# Side-chain swaps in an antibody against a cold-shock protein

The target is a cold-shock protein from Rhodobacterales, or possibly one domain of it: MRAGQEVKPHPAILHGEIVELEPELGYGFLRADDGQEVYFQKDGLVTGAWADLAVGARLRFREQDGEKGPFAVDVAPAAA

Its site spans strands and loops, combining aromatic residues (Tyr27, Phe29, Tyr39, Phe71) with many acidic ones (Glu20, Asp34, Glu37, Glu63, Asp65, Glu67).

The starting binder is an antibody Fv: VH: DVQLVESGGGLVQPGGSRKLSCAASGFTFSIYDMHWVRQAPEKGLEWVAYIRHNGGSIYYADTVKGRFTISRDNPKNTLFLQMTSLRSEDTAMYYCARQLWGRPRVRRALDVWGAGTTVTVSS VL: DIQLTQSPASLAVSLGQRVTISCRASESVFAYGRNALQWYQQKPGQPPKLLIYAASNLHSGVPARFSGSGSGTDFSLNIHPVEEDDIAMYFCQQGAKRRSTFGGGTKLEIK

Here is the predicted structure of the unmutated complex.
Amino acid sequence: MRAGQEVKPHPAILHGEIVELEPELGYGFLRADDGQEVYFQKDGLVTGAWADLAVGARLRFREQDGEKGPFAVDVAPAAA
Amino acid sequence: DVQLVESGGGLVQPGGSRKLSCAASGFTFSIYDMHWVRQAPEKGLEWVAYIRHNGGSIYYADTVKGRFTISRDNPKNTLFLQMTSLRSEDTAMYYCARQLWGRPRVRRALDVWGAGTTVTVSS
Amino acid sequence: DIQLTQSPASLAVSLGQRVTISCRASESVFAYGRNALQWYQQKPGQPPKLLIYAASNLHSGVPARFSGSGSGTDFSLNIHPVEEDDIAMYFCQQGAKRRSTFGGGTKLEIK
Repeated sequence: MRAGQEVKPHPAILHGEIVELEPELGYGFLRADDGQEVYFQKDGLVTGAWADLAVGARLRFREQDGEKGPFAVDVAPAAA
Repeated sequence: DVQLVESGGGLVQPGGSRKLSCAASGFTFSIYDMHWVRQAPEKGLEWVAYIRHNGGSIYYADTVKGRFTISRDNPKNTLFLQMTSLRSEDTAMYYCARQLWGRPRVRRALDVWGAGTTVTVSS
Repeated sequence: DIQLTQSPASLAVSLGQRVTISCRASESVFAYGRNALQWYQQKPGQPPKLLIYAASNLHSGVPARFSGSGSGTDFSLNIHPVEEDDIAMYFCQQGAKRRSTFGGGTKLEIK
């Protein structure tokens, strides 16, 4: 366990909806079902095709804490 | 009415401890990230601490790390700052502040501030 | 930590004039698709109030005579026309990294 960091439970699987997408720049924002806005980027998408994503699409993801704040990882389309 | 009300300030001796509270009302506290910011007399603003809405991430300014602990009680709509090993340079007005949420997207803008509570560390 | 340098430290202007306050960051404040640079107004005896977020977005209820511009490391707050109600301290703030920081402040007075 590293000093200055707590060992945390593995992040829960979260769900949300894309509310903003910049397809050519490779990033977007989703609104998680708990109401939080979460940043995601093309590199975080682990299944599905980036080109198929659109505003309104449902995603599943986990949050990760980064130097620039929280962002989504393990991002994938949610079939409902 | 969105409101933040700090309490728990006062006079304390160097090396002492004090716990500040911030009562939130008029909004859904449990979905907002929260901060403490302080301001020494006649000085500028200094960011002190951050806590994510679910308590999952916590960060401190280097000047307080190891001495201050931020926490929250979401069911009670309350933010806390536990201060220990207080020094004269910790004398300040302490504000709790709400991080702006929603659209358009922002990076840690603080849209609601309390009126503050004063902590005075003197011998 | 990202250092923010404001200039000028203080200024006095006549009513109706234009004021420009500068904030320079020691490194880019662009994070997750936004310039994470905010401006606050603080009147004597009051907490700060958010004016501008993400460099150029006017916060709700703030008069249109306030505006923000810039990107990366160089940002400005503009006030035009200056009114008596604008006597205050002004602070920039970055939220681009885990540890947020504020500029040193700019005092605005009316001649």

All structures and binding effects here are computed, and however plausible, none has been measured. Numbering is sequential along each chain. Binder residues are marked heavy or light, and all others belong to the target. Each round starts from the best design so far, called the reference, and is compared with it.

## Round 1: heavy proline 104 to serine, light tyrosine 32 to phenylalanine

Q: Heavy Pro104 has no steady contact. Light Tyr32 lies against target Tyr39 and Lys68 and hydrogen-bonds to the Gly69 backbone. Could these swaps give a tighter hold?

A: Yes, a tighter hold is predicted, and both are kept. Heavy Ser104 hydrogen-bonds to Glu20, touches Phe29 and bonds through its backbone to Glu37. Light Phe32 trades the Gly69 bond for contact with Phe71. Serine's hydrogen-bond donors, which proline lacks, may help, as may the aromatic packing.

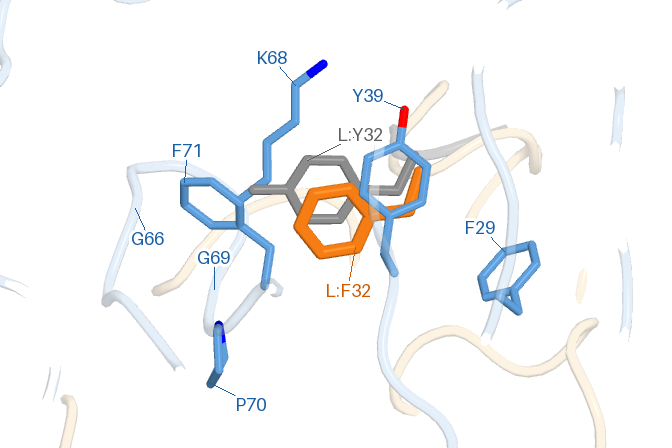
Light tyrosine 32 (gray) to phenylalanine (orange), with target residues including Tyr39, Lys68 and Phe71 in blue. In every panel, a dashed line is a polar contact in that particular model; the text counts only contacts that most of the models share.

## Round 2: light phenylalanine 32 to histidine, glycine 33 to leucine and arginine 98 to isoleucine

Q: Light Phe32 meets target Tyr39, Lys68 and Phe71, light Gly33 grazes Tyr27, and light Arg98 bonds to the Gly66 and Glu67 backbones. Would the swaps make the complex more or less stable?

A: Less stable, as modelled. Light Leu33 reaches Tyr27, Phe29 and Tyr39, but light His32 loses Phe71, light Ile98 loses the Gly66 bond, and heavy Tyr59 leaves Asp65. The losses apparently outweigh the added packing.

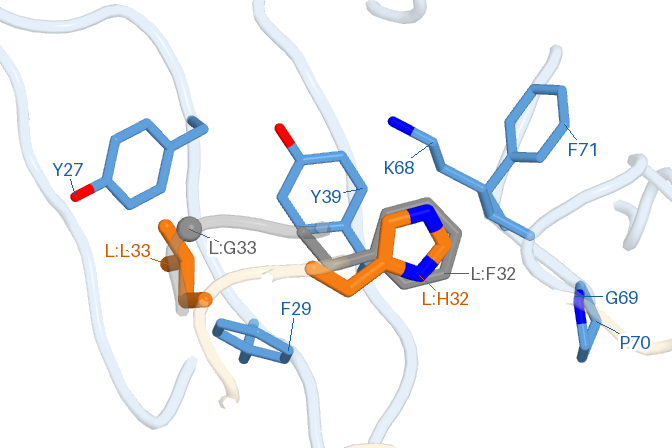
Light phenylalanine 32 to histidine and glycine 33 to leucine, with target Tyr27, Tyr39 and Phe71.

## Round 3: heavy aspartate 33 to glutamate and arginine 105 to leucine

Q: Heavy Asp33 skims target Gln36, and heavy Arg105 forms a salt bridge with Glu20. In short, what is the expected effect on binding?

A: Binding is expected to diminish. Heavy Glu33 gains nothing, heavy Leu105 finds no lasting partner, and the pose shifts. Losing a positive charge may matter, although heavy Arg103 takes over the Glu20 bridge.

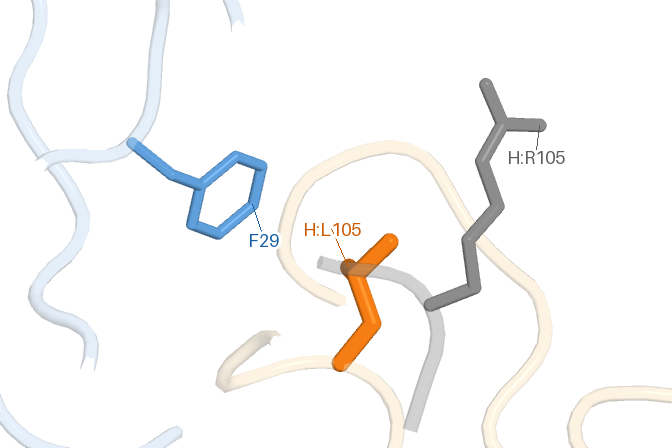
Heavy arginine 105 to leucine near target Phe29, with the old binder laid onto the new pose.

## Round 4: heavy arginine 52 to proline and histidine 53 to tyrosine, light arginine 98 to lysine

Q: Heavy Arg52 pairs with target Glu63 and rests on Pro70, heavy His53 engages Asp34 and Gln36, and light Arg98 holds Gly66 and Glu67. Do the swaps improve binding, or are they a liability?

A: They are a large predicted liability. Heavy Pro52 loses the salt bridge, heavy Tyr53 merely brushes Glu63, and light Lys98 retains only Glu67. Stripping adjacent CDR-H2 contacts probably contributes.

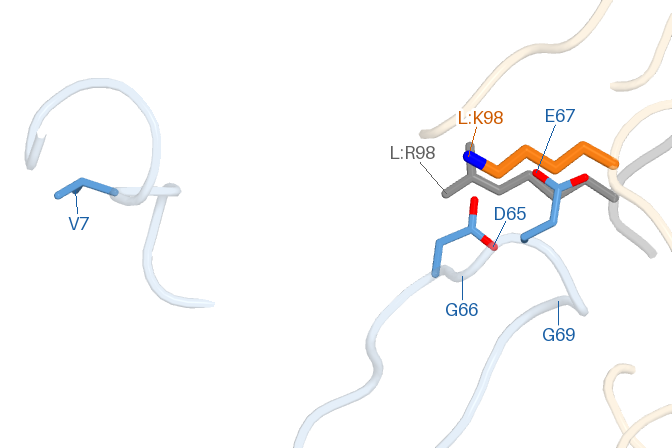
Light arginine 98 to lysine, with target Asp65, Gly66 and Glu67.

## Round 5: heavy arginine 105 to lysine

Q: Heavy Arg105 bridges to target Glu20. Is this swap expected to increase affinity?

A: No, a decrease is expected. Heavy Lys105 keeps the bridge and adds contact with Phe29, so the contacts do not explain the result.

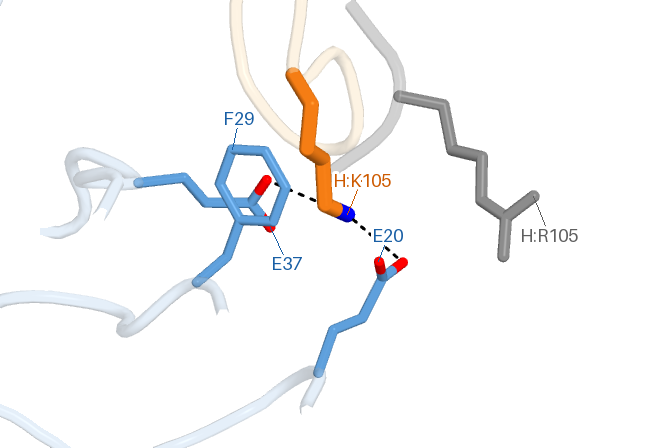
Heavy arginine 105 to lysine, with target Glu20, Phe29 and Glu37.

## Round 6: heavy isoleucine 31 to threonine and tyrosine 59 to serine

Q: The heavy Ile31 backbone bonds to target Gln36. Heavy Tyr59 hydrogen-bonds to Asp65 and lies against it, Gly69 and Pro70. Could the swaps tighten the hold?

A: No, the predicted hold is looser. Heavy Thr31 preserves the backbone bond, but heavy Ser59 makes no steady contact, the pose shifts, and heavy His53 leaves Asp34. Serine is probably too short to replace the tyrosine.

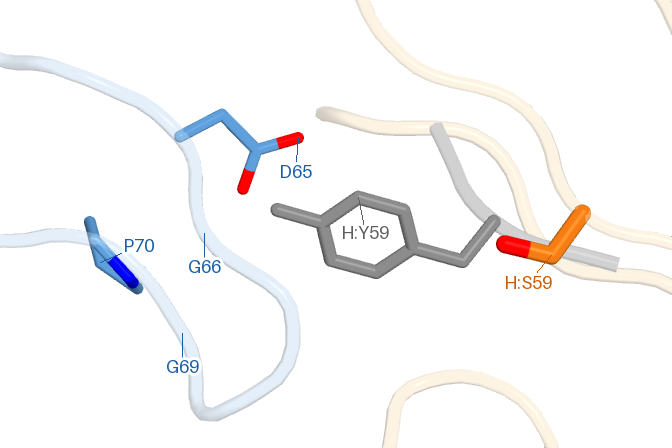
Heavy tyrosine 59 to serine, with target Asp65, Gly69 and Pro70.

## Round 7: heavy tyrosine 32 to phenylalanine and serine 104 to glutamate, light glycine 33 to alanine

Q: Heavy Tyr32 grazes target Gln36, heavy Ser104 engages Glu20, Phe29 and Glu37, and light Gly33 skims Tyr27. Would the complex become more or less stable?

A: Less stable, by prediction. Heavy Phe32 stays peripheral and light Ala33 settles against Tyr27, but heavy Glu104 loses the serine's contacts. Its negative charge plausibly sits poorly near Glu20 and Glu37.

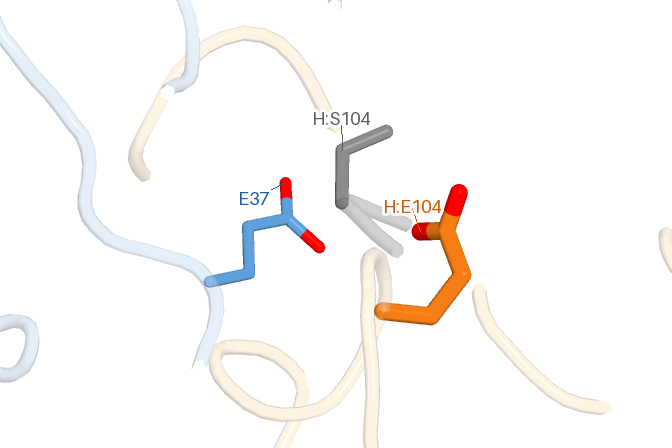
Heavy serine 104 to glutamate near target Glu37, with the old binder laid onto the new pose.

## Round 8: heavy tyrosine 32 to leucine, arginine 103 to tyrosine and serine 104 to alanine

Q: Heavy Tyr32 brushes target Gln36. Heavy Arg103, near the like-charged Arg31, makes a backbone bond to Glu37, as does heavy Ser104, which also meets Glu20 and Phe29. What effect is expected?

A: Weaker binding is expected. Heavy Leu32 and heavy Tyr103 make only glancing contacts, while heavy Ala104 keeps just Phe29. The missing hydrogen bonds probably cost more than any relief from charge repulsion.

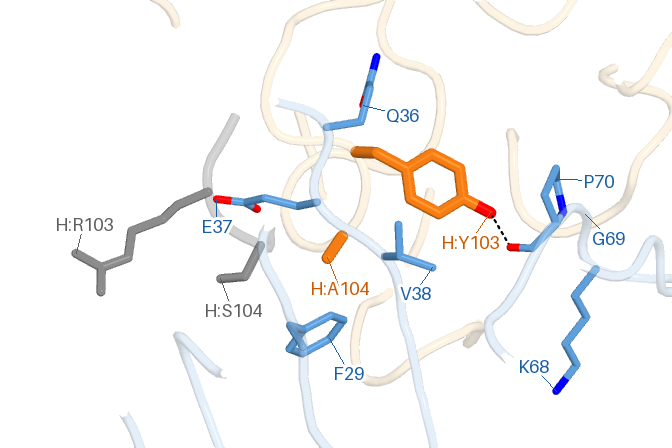
Heavy arginine 103 to tyrosine and serine 104 to alanine near target Phe29 and Glu37, with the old binder laid onto the new pose.

## Round 9: heavy tyrosine 32 to glutamate and glycine 56 to tyrosine, light arginine 34 to tyrosine

Q: Heavy Tyr32 skims target Gln36, the heavy Gly56 backbone bonds to His10, and light Arg34 pairs with Glu20. Are these swaps an improvement or a liability?

A: A predicted liability. Heavy Tyr56 lies against His10, Ala12 and Leu14, and heavy Glu32 remains marginal. Light Tyr34 has no steady partner and light Phe32 leaves Phe71. The lost Glu20 bridge is one plausible cause.

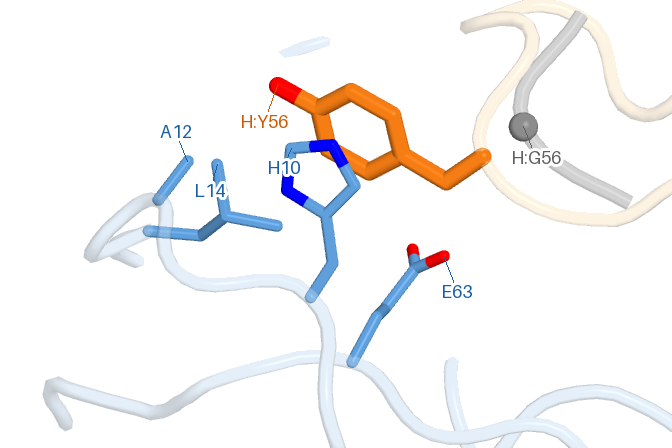
Heavy glycine 56 to tyrosine, with target His10, Ala12 and Leu14.

## Round 10: heavy arginine 52 to lysine, glycine 56 to leucine and arginine 107 to tryptophan

Q: Heavy Arg52 engages target Glu63 and Pro70, heavy Gly56 bonds to His10, and heavy Arg107 bonds to the Lys68 backbone. Is affinity expected to increase?

A: No, a large decrease is expected. No reliable pose emerges, so the new contacts are unknown. Removing two arginines from an interface with an acidic target may contribute.

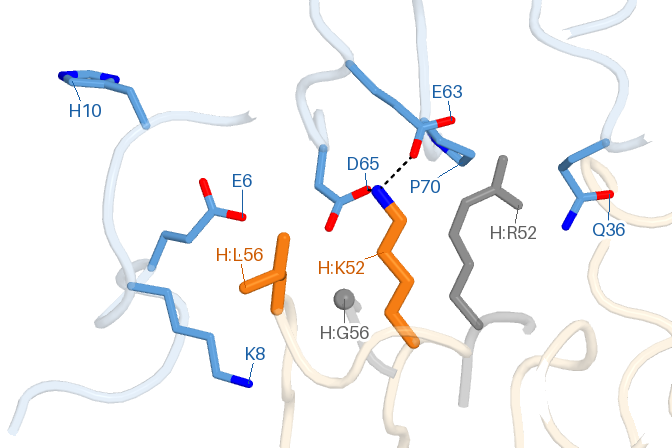
Heavy arginine 52 to lysine and glycine 56 to leucine, with target His10, Glu63 and Pro70.

## Round 11: heavy tryptophan 101 to glutamine

Q: Heavy Trp101 rests on target Arg31, Gly35 and Gln36 and bonds to the Gly35 backbone. Could glutamine give a tighter hold?

A: Yes, the computed hold is tighter, and the swap joins the reference. Heavy Gln101 only grazes Gly35 and Gln36, so its contacts leave the gain unexplained.

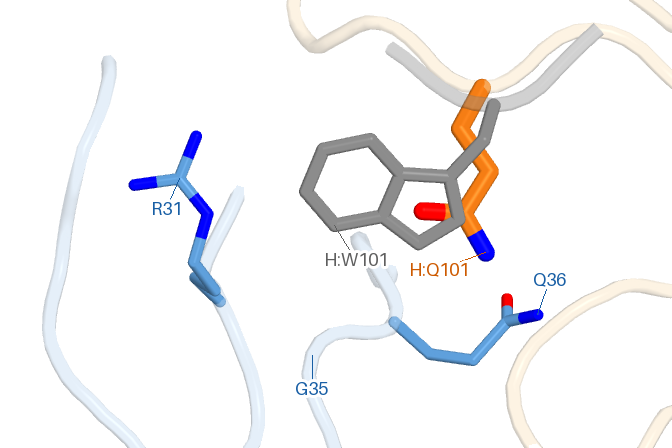
Heavy tryptophan 101 to glutamine, with target Arg31, Gly35 and Gln36.

## Round 12: heavy arginine 52 to lysine, light glycine 33 to arginine

Q: Heavy Arg52 now bonds to target Gln36 besides engaging Glu63 and Pro70. Light Gly33 brushes Tyr27. Would the swaps raise or lower the complex's stability?

A: The modelled complex is far less stable. Light Arg33 leans on Tyr27, while heavy Lys52 keeps only the Glu63 bridge, and other CDR-H2 contacts with His10, Asp34 and Asp65 lapse. Charge alone may not replace arginine's broad hydrogen-bonding group, though either swap could be responsible.

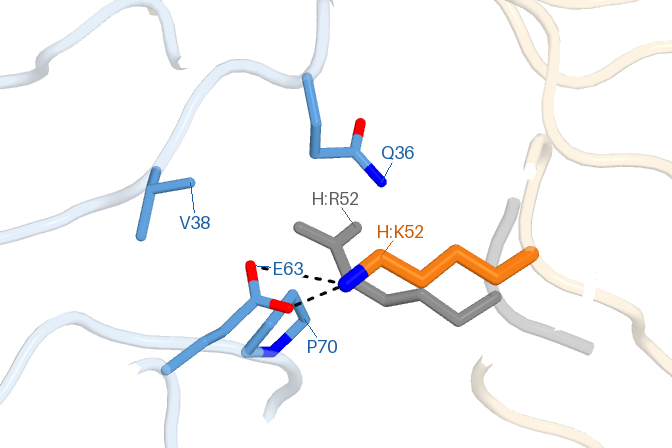
Heavy arginine 52 to lysine, with target Gln36, Glu63 and Pro70.

## Round 13: heavy tyrosine 59 to threonine

Q: Heavy Tyr59 bonds to target Asp65 and touches Gly69 and Pro70. Briefly, how should binding respond?

A: It is expected to diminish. Heavy Thr59 makes no lasting contact, and hydrogen bonds to His10 and Gly66 disappear elsewhere. This lone swap supports the inference that tyrosine's reach matters.

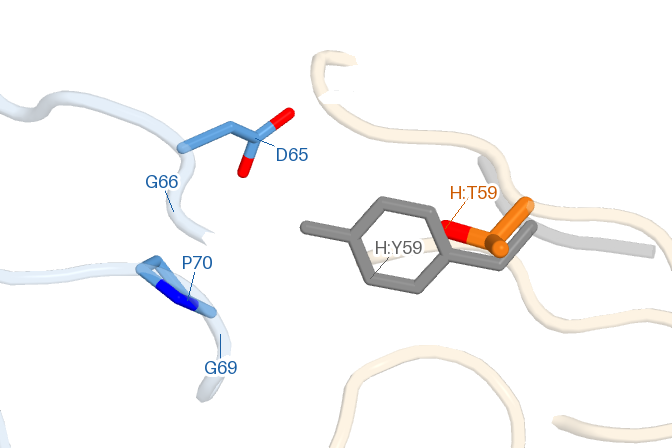
Heavy tyrosine 59 to threonine, with target Asp65, Gly69 and Pro70.

## Round 14: heavy isoleucine 31 to threonine and histidine 53 to alanine, light lysine 97 to glutamine

Q: Heavy Ile31 bonds to target Gln36, heavy His53 bonds to Asp34 and touches Gln36, and light Lys97 bridges to Glu67. Do the swaps help or hurt binding?

A: They are predicted to hurt greatly. Heavy Thr31 keeps its backbone bond, but heavy Ala53 loses Asp34, light Gln97 scarcely reaches Glu67, and the pose shifts. Giving up partners for two acidic residues is the likely cost.

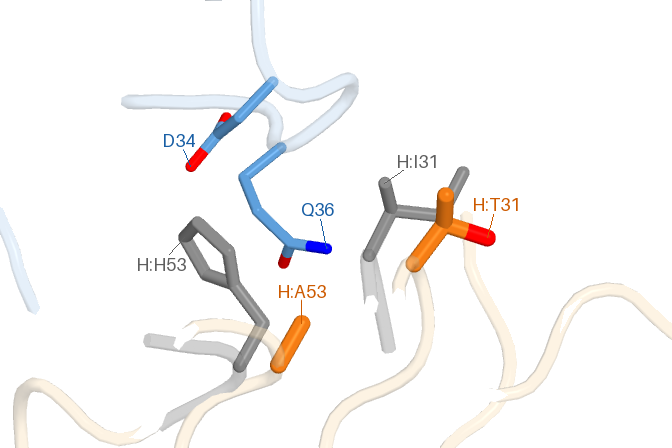
Heavy histidine 53 to alanine and isoleucine 31 to threonine, with target Asp34 and Gln36.

## Round 15: heavy aspartate 33 to asparagine, light lysine 97 to tyrosine

Q: Heavy Asp33 now hydrogen-bonds to target Gln36, and light Lys97 pairs with Glu67. Is higher affinity expected?

A: No, lower affinity is expected. Heavy Asn33 retains the bond, while light Tyr97 rests against Glu67 and Lys68 without a salt bridge. Packing may be a poor substitute for that charge pair.

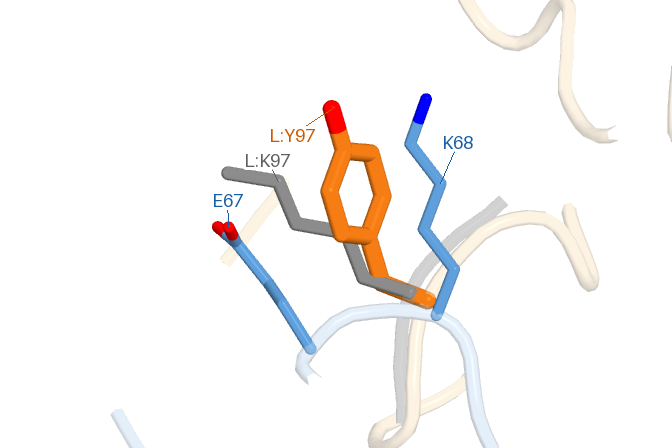
Light lysine 97 to tyrosine, with target Glu67 and Lys68.

## Round 16: heavy serine 57 to arginine

Q: Heavy Ser57 hydrogen-bonds to target Asp65. Could arginine tighten the hold?

A: No, the predicted hold stays similar, and the reference stands. Heavy Arg57 bridges to Glu63 and Asp65, but backbone bonds to Gln36 and His10 vanish and heavy Arg52 leaves Pro70. Gains and losses seem to cancel.

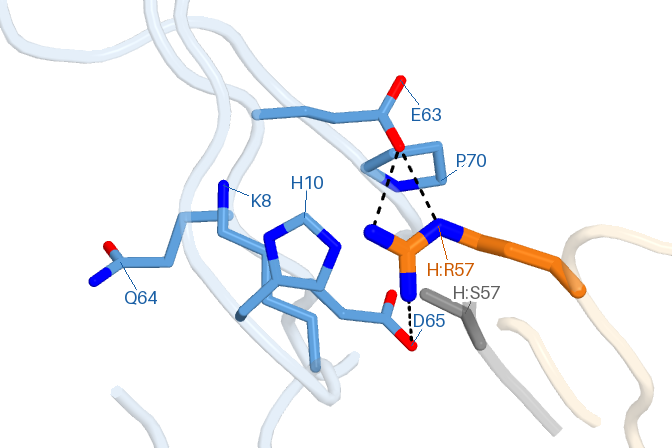
Heavy serine 57 to arginine, with target Glu63, Asp65 and Pro70.

## Round 17: heavy glycine 56 to tryptophan and serine 57 to leucine, light glycine 33 to alanine

Q: Heavy Gly56 bonds to target His10, heavy Ser57 bonds to Asp65, and light Gly33 grazes Tyr27. Would the complex be more or less stable?

A: More stable, as modelled, and all three swaps are kept. Heavy Trp56 covers His10, Glu63 and Gln64 and hydrogen-bonds to Glu63. Heavy Leu57 meets Asp65 and Pro70, light Ala33 meets Tyr27, and light Arg98 gains a bridge to Asp65. Broader packing probably helps, though no swap can be credited alone.

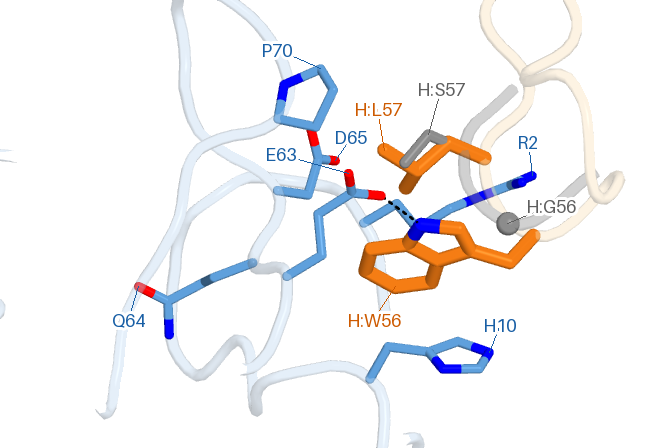
Heavy glycine 56 to tryptophan and serine 57 to leucine, with target His10, Glu63, Asp65 and Pro70.

## Round 18: heavy arginine 105 to glycine

Q: Heavy Arg105 now only brushes target Glu37. What is the expected effect of this swap?

A: Essentially none is expected, and the reference stands. Heavy Gly105 has no steady contact. With its Glu20 bridge already gone, the arginine presumably has little to lose.

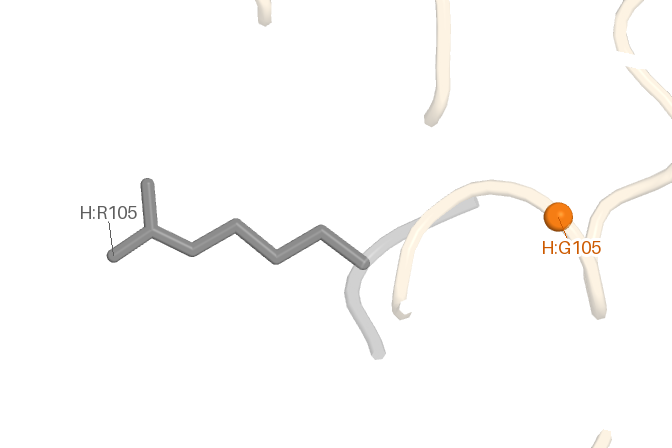
Heavy arginine 105 to glycine, with the old binder laid onto the new pose and no target residue close enough to draw.

## What this target wants from a binder

The best design comes from round 17 and includes the swaps of rounds 1 and 11. It is predicted to bind far better than the starting binder, with a confidently modelled interface.

Its sequence is: VH: DVQLVESGGGLVQPGGSRKLSCAASGFTFSIYDMHWVRQAPEKGLEWVAYIRHNGWLIYYADTVKGRFTISRDNPKNTLFLQMTSLRSEDTAMYYCARQLQGRSRVRRALDVWGAGTTVTVSS VL: DIQLTQSPASLAVSLGQRVTISCRASESVFAFARNALQWYQQKPGQPPKLLIYAASNLHSGVPARFSGSGSGTDFSLNIHPVEEDDIAMYFCQQGAKRRSTFGGGTKLEIK

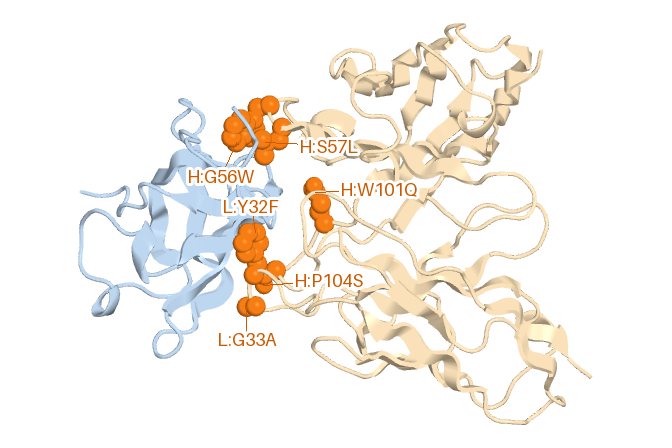
The final complex, with the target pale blue, the binder pale orange and side chains that differ from the start as orange spheres.

The predictions favor positive or hydrogen-bonding partners for the target's acids: heavy Arg52 for Glu63, heavy His53 for Asp34, heavy Tyr59 and light Arg98 for Asp65, light Lys97 for Glu67, and heavy Ser104 and light Arg34 for Glu20.

Around these, they favor aromatic or nonpolar packing, with light Phe32 against Tyr39 and Phe71, heavy Trp56 against His10 and Glu63, heavy Leu57 against Pro70, and a small light Ala33 beside Tyr27. Glutamine is preferred to tryptophan at heavy 101.

They disfavor shortening heavy Tyr59, replacing heavy Arg52 or heavy His53, placing an acid at heavy 104, and removing the light chain's salt bridges. Of these, only the tyrosine is tested alone, so the rest are inferences from grouped swaps. Extra contacts do not guarantee better predicted binding, as arginine at heavy 57 and lysine at heavy 105 show.